The target is a nuclear transport factor 2 family protein from Alphaproteobacteria.

Target sequence: MLTRQDAMAFAQQWAANWKRLAIDTIVDHFAPEGEMRSPLATKLAGSSTIKGRDAIRTYWHAAYGGLSEPHLTLESAAWDGELQRLTVWWSAPLPGGPTRACEMMDFDADHQIVRSEAYYGAGS

Starting antibody Fv, numbered sequentially along each chain: VH: QVQLVQSGAEVKKPGASVKVSCKAFGYTRAGRYMHWVRQAPGQGLEWVGWINLDSGDTNYAQKFQGRVTMTRDTSISTAYMELSRLRSDDTAVYYCARLNPFIYSFEIWGQGTMVTVSS VL: DIQMTQSPSSVSASVGDRVTIACRASESIDTSLNWYQQRPGKAPQLLIYAASFLHSGVPSRFSGSGSGTDFTLTINSLQPEDFATYYCQQLLYLPLTFGGGTKLEIK

Here is the predicted structure of the unmutated complex.
Amino acid sequence: MLTRQDAMAFAQQWAANWKRLAIDTIVDHFAPEGEMRSPLATKLAGSSTIKGRDAIRTYWHAAYGGLSEPHLTLESAAWDGELQRLTVWWSAPLPGGPTRACEMMDFDADHQIVRSEAYYGAGS
Amino acid sequence: QVQLVQSGAEVKKPGASVKVSCKAFGYTRAGRYMHWVRQAPGQGLEWVGWINLDSGDTNYAQKFQGRVTMTRDTSISTAYMELSRLRSDDTAVYYCARLNPFIYSFEIWGQGTMVTVSS
Amino acid sequence: DIQMTQSPSSVSASVGDRVTIACRASESIDTSLNWYQQRPGKAPQLLIYAASFLHSGVPSRFSGSGSGTDFTLTINSLQPEDFATYYCQQLLYLPLTFGGGTKLEIK
């Protein structure tokens, strides 16, 4: 069982890895059959759900592989110990204006992400 | 709980190779990566590389590229590091270490294997 | 490669003293920094992860702080068992790199 202290440290590392677009490092946290959901995935992948770590790797390289590093800021994080669920809130000055979003991540007993989902807030 | 036990000390001549083993007990799939770190006598710690225990993929520090080979045998929960064309400045204690993938830190270390390279 | 510079390289101190060890990264590593303690003849042991979180079982007299490029390990009220060598280590970029170490000796 992951502790709250460990989950908060993970959130900091998660944000640091996204800030530098370390896609392979981020994907390595997923279980082999882990799933990722994002409203942004529908256009490029034909589905809002990407199933499997290898498919997530391919999708994220295709979606983000040519972009400049975002100035991502970790705003806060919340941990639910019973669910083994981490939710991180972040912001970034992306093309199209400021983005505020959160990422929900569920962990298994091997401390791998079995399910994640991205939620994008309304613009200002 | 994971415990890492390494093979015993080795004495080698320049030009030879050495193969160090690291056997995991308890939890063999935790942290899909085994890292190797060395420490020359009286010196600091130097990362050698890692092997993905599931895929066999490797990543070596540039300094060791072409001389190091990391392998594993999943049937006996053992990782190996082989260093070839040994030189006297390869004399060091070689550690295997498991990275805790969640907090991204080396929580579990083997006891170390002293490799001495002398004429 | 990210260069990690530790200072001082050694420090002589008495039991009860407060000791501060510095670590500087050549580029920002956010909070992706670990501290290890190594006693003579032993493997390194994790003290602090993510710059400031104490690993399980580490006494509260140890603390870490910093982000970006400048980091500090502090030992309040030094104990006899704290005489060891301390290493910082960045984990954000490959190759993983360690500081040169700080040897803490009894005065």

Every structure here, and every gain, loss or tie, is a computed estimate rather than a measurement.

## Design 1

Q: What do VL T31N and S32A, both in CDR-L1, do to the starting design?

A: The variant ranks far lower. VL T31 and S32 originally hydrogen-bond to target Q12 and Q13, neighbors on a helix. Alanine lacks the hydroxyl for such a bond, but the new complex cannot be placed reliably, so the cause is uncertain.

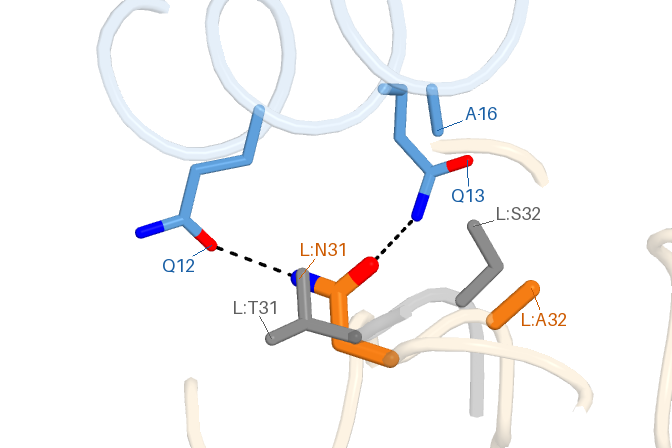
VL T31N and S32A, with old side chains gray, new ones orange, and target Q12, Q13 and A16 blue. Here and below, any dashes link polar atoms that lie close in one sampled model; the text counts only contacts that most of the models share.

## Design 2

Q: How do VH R32S and Y33D fare in CDR-H1?

A: They are far inferior by the score. Both original residues hydrogen-bond to target D28, and the arginine adds a salt bridge. Neither replacement holds a contact, and VH Y27 loses its bond to target D110. Aspartate is probably a poor neighbor for acidic D28.

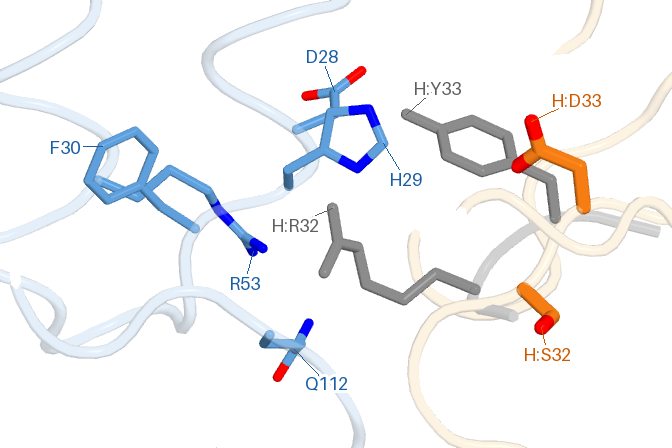
VH R32S and Y33D near target D28, H29 and R53.

## Design 3

Q: What if VH R32L is paired with VL Y93T in CDR-L3?

A: Binding is far less likely, by the model. Leucine cannot keep the salt bridge to target D28, and threonine offers target R20 less surface than the tyrosine ring. Either could matter, but no dependable structure emerges to tell.

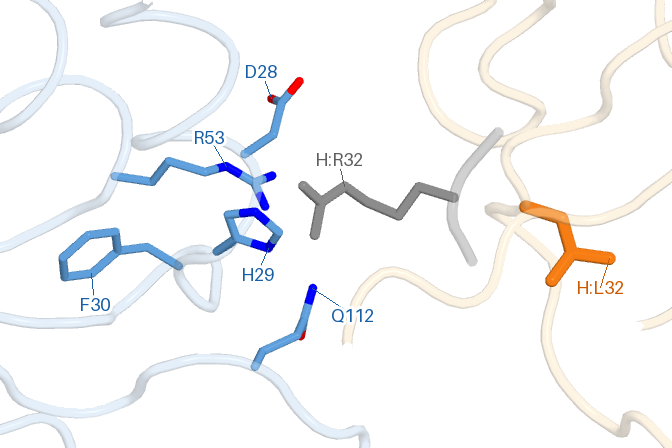
VH R32L, laid onto the earlier design's pose, near target D28 and R53.

## Design 4

Q: Where do VH D57G in CDR-H2 and VH F102L in CDR-H3 rank?

A: They rank far below the start. VH D57 has no lasting contact, whereas VH F102 nestles among target L2, D6, A7, F10 and F107. Disturbing this largely hydrophobic patch is a plausible cause, but the new pose is uncertain, and glycine could also loosen its own loop.

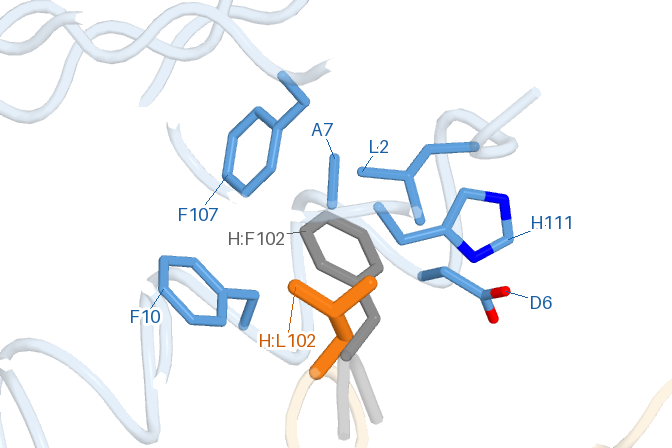
VH F102L among target L2, D6, F10 and F107.

## Design 5

Q: What comes of VL S32H with VL L92R in CDR-L3?

A: By the score, the pair is far inferior. VL S32 bonds to target Q13, while VL L92 rests against target A16 and R20. Histidine may crowd the helix, and arginine may be repelled by target K19 and R20, though no reliable pose confirms either idea.

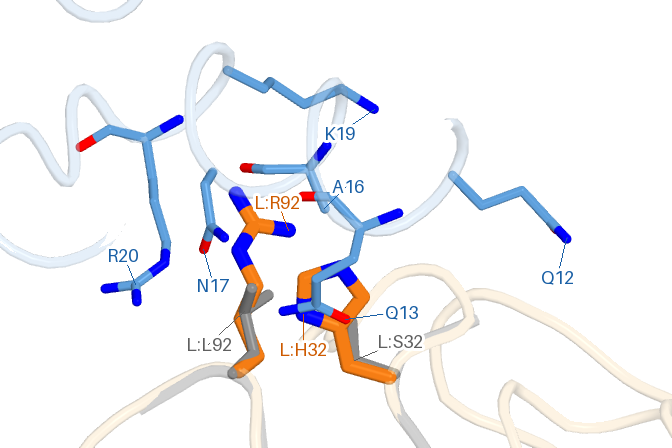
VL L92R and S32H, laid onto the earlier design's pose, near target Q13, A16, K19 and R20.

## Design 6

Q: How does the model judge VL D30Q in CDR-L1 with VL L92I?

A: It finds binding far less likely, so the start remains the running best. Neutral glutamine gives up the salt bridge between VL D30 and target K19, and isoleucine reshapes the side chain beside target A16 and R20. The new contacts are too uncertain to read.

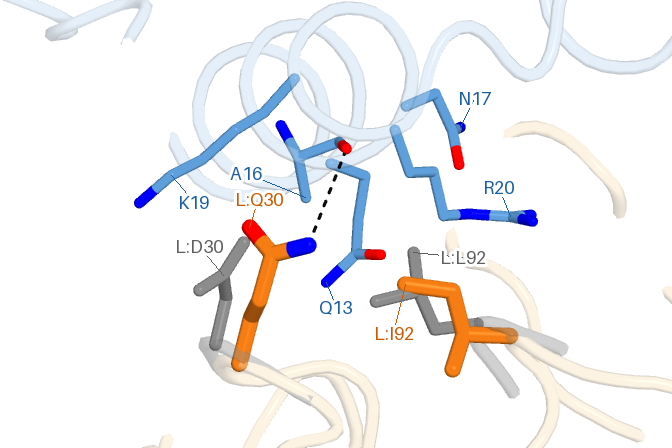
VL L92I and D30Q beside target A16, K19 and R20.

## Design 7

Q: What does VH F102I do on its own?

A: It ranks higher and becomes the running best. Isoleucine keeps the contacts with target L2, D6, F10 and F107, and trades A7 for H111. A branched aliphatic side chain apparently fits this patch between helix and strand better than the aromatic ring.

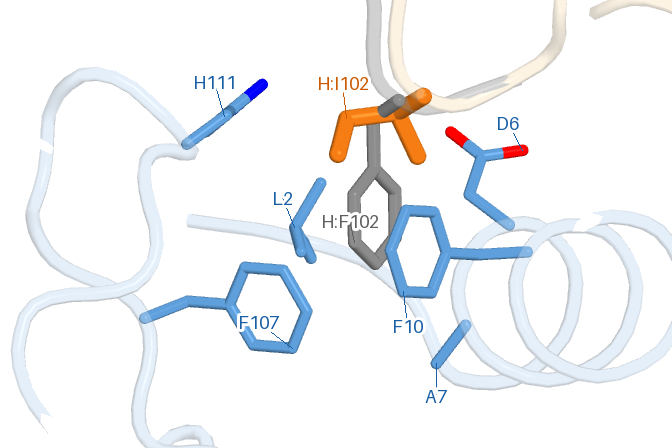
VH F102I among target L2, A7, F10, F107 and H111.

## Design 8

Q: With VH I102 in place, what follows from VH R32Q and VL S32T?

A: The design is inferior by the score. VL T32 keeps the bond to target Q13 and adds packing there. VH Q32, however, loses the arginine's hold on target D28, and VH Y104 loses a bond to target N17. These losses may outweigh the added packing.

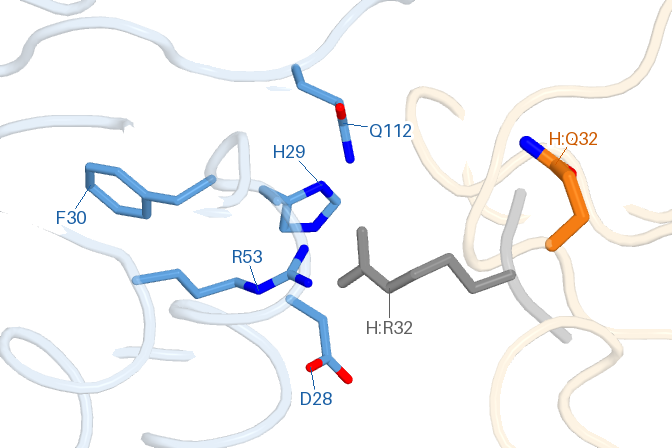
VH R32Q near target D28, H29 and R53.

## Design 9

Q: How do VH R29S in CDR-H1 and VL L92Y compare with the running best?

A: They rank lower. VH S29 gains a bond to the backbone of target D110 but gives up the arginine's contact with H111. VL Y92 preserves the leucine's contacts, and VL Y93 gains a bond to target E69. Meanwhile, VH Y104 lets go of target N17 and H29. These mixed changes reveal no single cause.

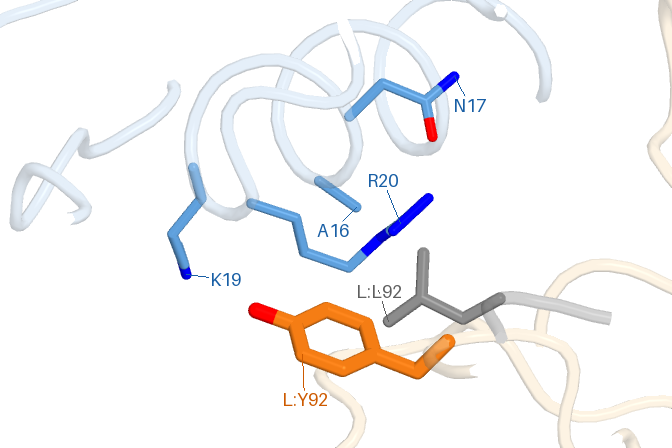
VL L92Y beside target A16 and R20.

## Design 10

Q: What happens when CDR-H3 takes VH I103T and Y104S?

A: The design is more likely to bind, by the model, and both swaps carry forward. Threonine retains the contact with target D6. Serine abandons the tyrosine's contacts with target N17, T25 and H29 and only grazes Q13. The backbones of VH P101 and I102 now hydrogen-bond to Q13, while VL S32 releases it. Smaller side chains may let the loop settle against the helix.

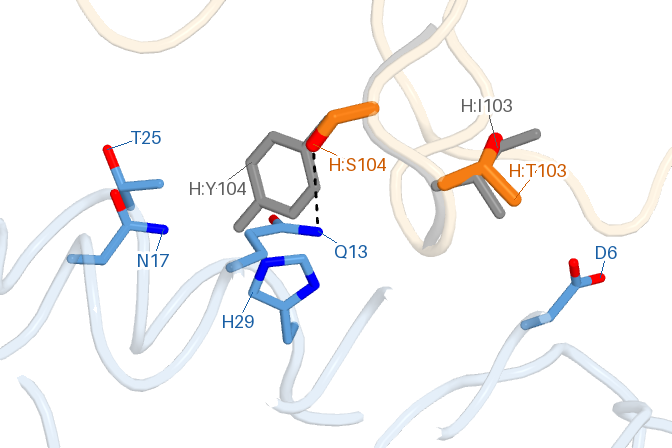
VH Y104S and I103T with target D6, Q13, N17 and H29.

## Design 11

Q: What is the effect of VL S52K in CDR-L2?

A: The ranking is about unchanged, and the swap is not kept. Serine makes no stable contact and lysine merely brushes target Q12, which suggests a peripheral position.

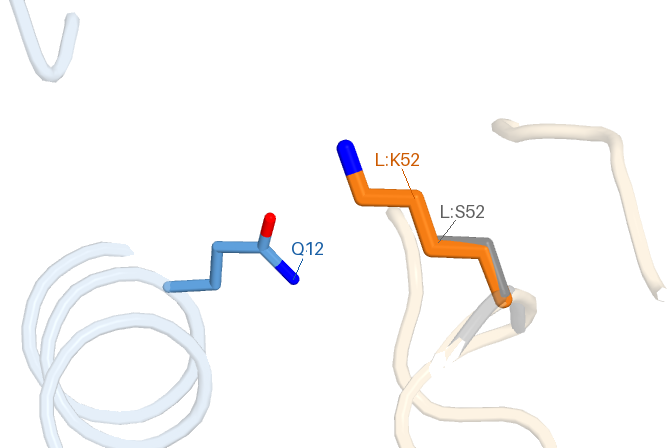
VL S52K near target Q12.

## Design 12

Q: How does VL Y93E fare opposite target R20?

A: It ranks lower. Tyrosine lies against the arginine, whereas glutamate hardly reaches it and forms no salt bridge. The ring's broad surface seems more useful here than an opposite charge.

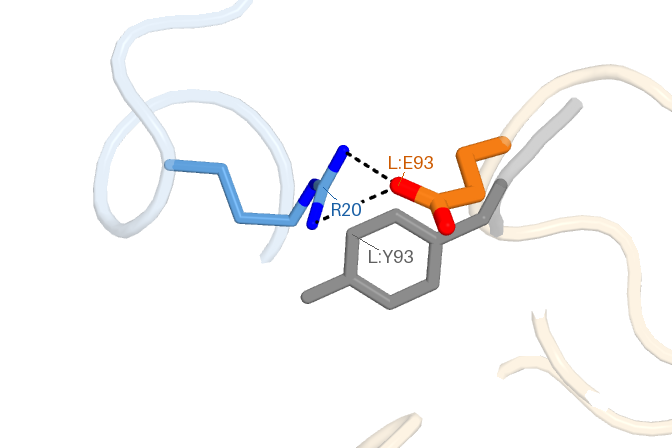
VL Y93E beside target R20.

## Design 13

Q: What does the framework swap VL Y49M do?

A: It makes binding far less likely, by the model. Tyrosine hydrogen-bonds to target Q5 and D6 and touches A9, while methionine only leans on Q5. VL A50 and F53 gain some packing, but VH P101 loses its bond to target Q13, VH I102 leaves target D6, and VH E107 comes near that like-charged aspartate. The tyrosine probably helps seat both chains.

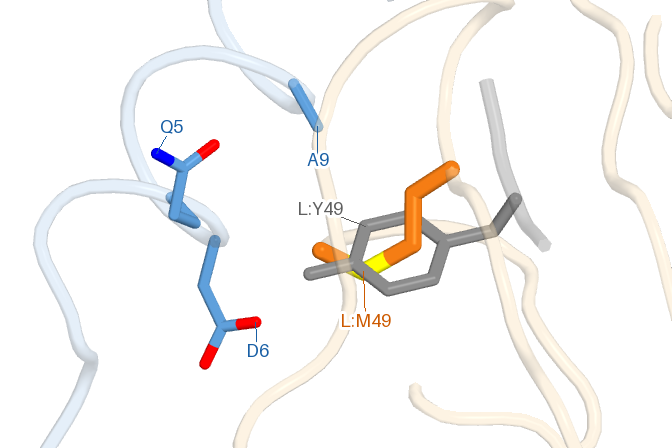
VL Y49M with target Q5, D6 and A9.

## Design 14

Q: Where does VL F53L, in CDR-L2, leave the design?

A: The result is inferior by the score. Both side chains meet target Q5 and A9, so the contacts alone do not explain the drop. A flat ring may cover this part of the helix better.

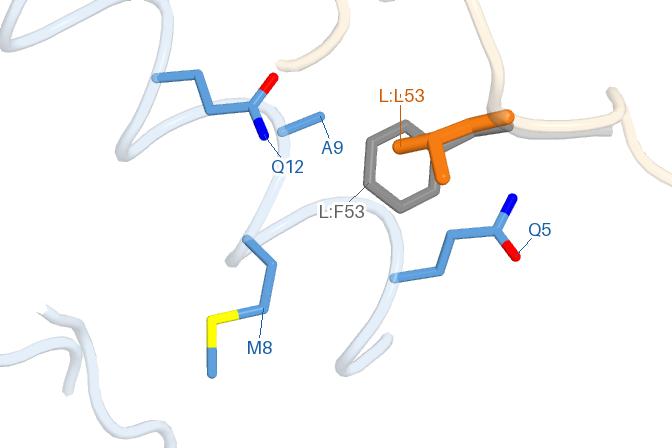
VL F53L near target Q5, M8 and A9.

## Design 15

Q: What results from VL I29V and S32V in CDR-L1?

A: The pair is superior by the score and joins the running best. VL position 29 has no steady contact before or after. VL S32 has by now lost its target partner, and valine there lightly touches target A16, while VL A50 regains contact with target A9. A small nonpolar residue may now suit the spot, but neither swap is tested alone.

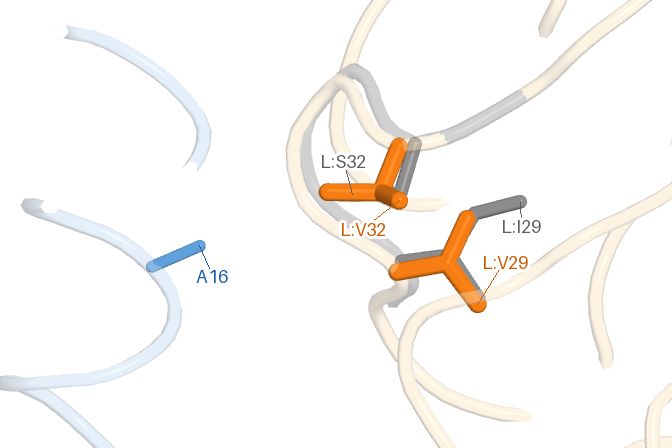
VL S32V and I29V with target A16.

## Design 16

Q: How do VH R32S and, in CDR-L2, VL A50T rank together?

A: They rank lower and are dropped. VH R32 no longer bridges to target D28 and sits near like-charged R53, and serine there contacts nothing on the target. VL T50 keeps the contact with target A9 and adds Q12. Both changes look harmless, so the contacts leave this result unexplained.

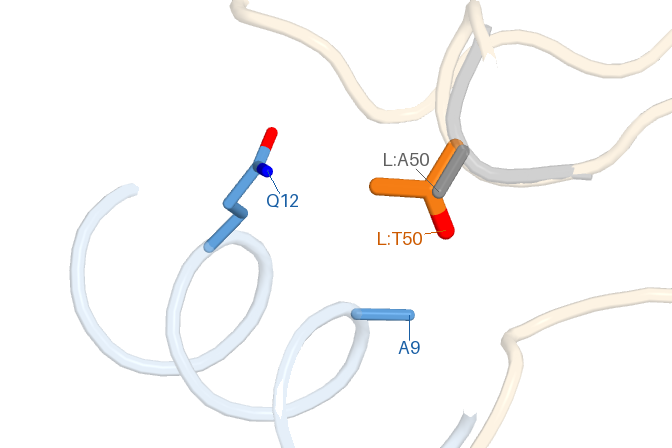
VL A50T beside target A9 and Q12.

## The final design

Design 15 is the overall best and ranks far higher than the start. It carries VH F102I, I103T and Y104S with VL I29V and S32V, and its interface is predicted with confidence.

Final sequence: VH: QVQLVQSGAEVKKPGASVKVSCKAFGYTRAGRYMHWVRQAPGQGLEWVGWINLDSGDTNYAQKFQGRVTMTRDTSISTAYMELSRLRSDDTAVYYCARLNPITSSFEIWGQGTMVTVSS VL: DIQMTQSPSSVSASVGDRVTIACRASESVDTVLNWYQQRPGKAPQLLIYAASFLHSGVPSRFSGSGSGTDFTLTINSLQPEDFATYYCQQLLYLPLTFGGGTKLEIK

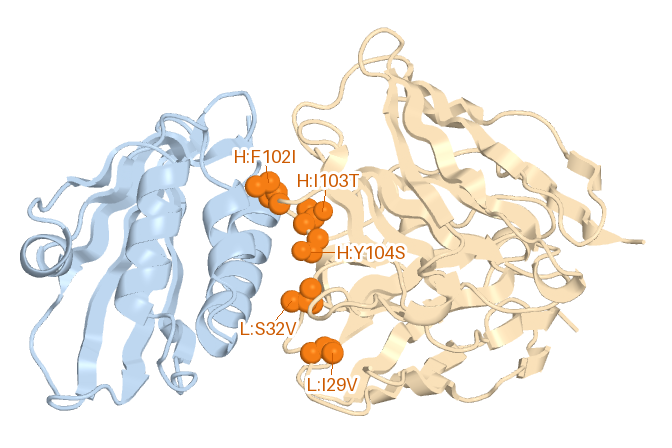
The whole final complex, with the target pale blue, the binder pale orange, and side chains that differ from the start as orange spheres.

## What this target wants

In VH, the predictions favor isoleucine at 102 against target L2, F10, F107 and H111. They favor the small polar pair T103 and S104 beside it, with the loop backbone and, in the final complex, the serine bonding to target Q13. VH Y33 supplies a hydrogen bond to target D28. Every design replacing VH R32 ranks lower, although none isolates that swap.

In VL, they favor aromatic residues: Y49 bonding to target Q5 and D6, F53 over target Q5 and A9, and Y93 against target R20. VL D30 pairs with target K19, VL T31 bonds to target Q12, and VL L92 covers target A16 and R20, though these three are tested only in double swaps. Valines at VL 29 and 32 are favored together in a design where CDR-H3 already holds Q13.

The predictions argue against trading those VL rings for nonaromatic side chains, above all at Y49, and against assuming that a complementary charge can replace good packing.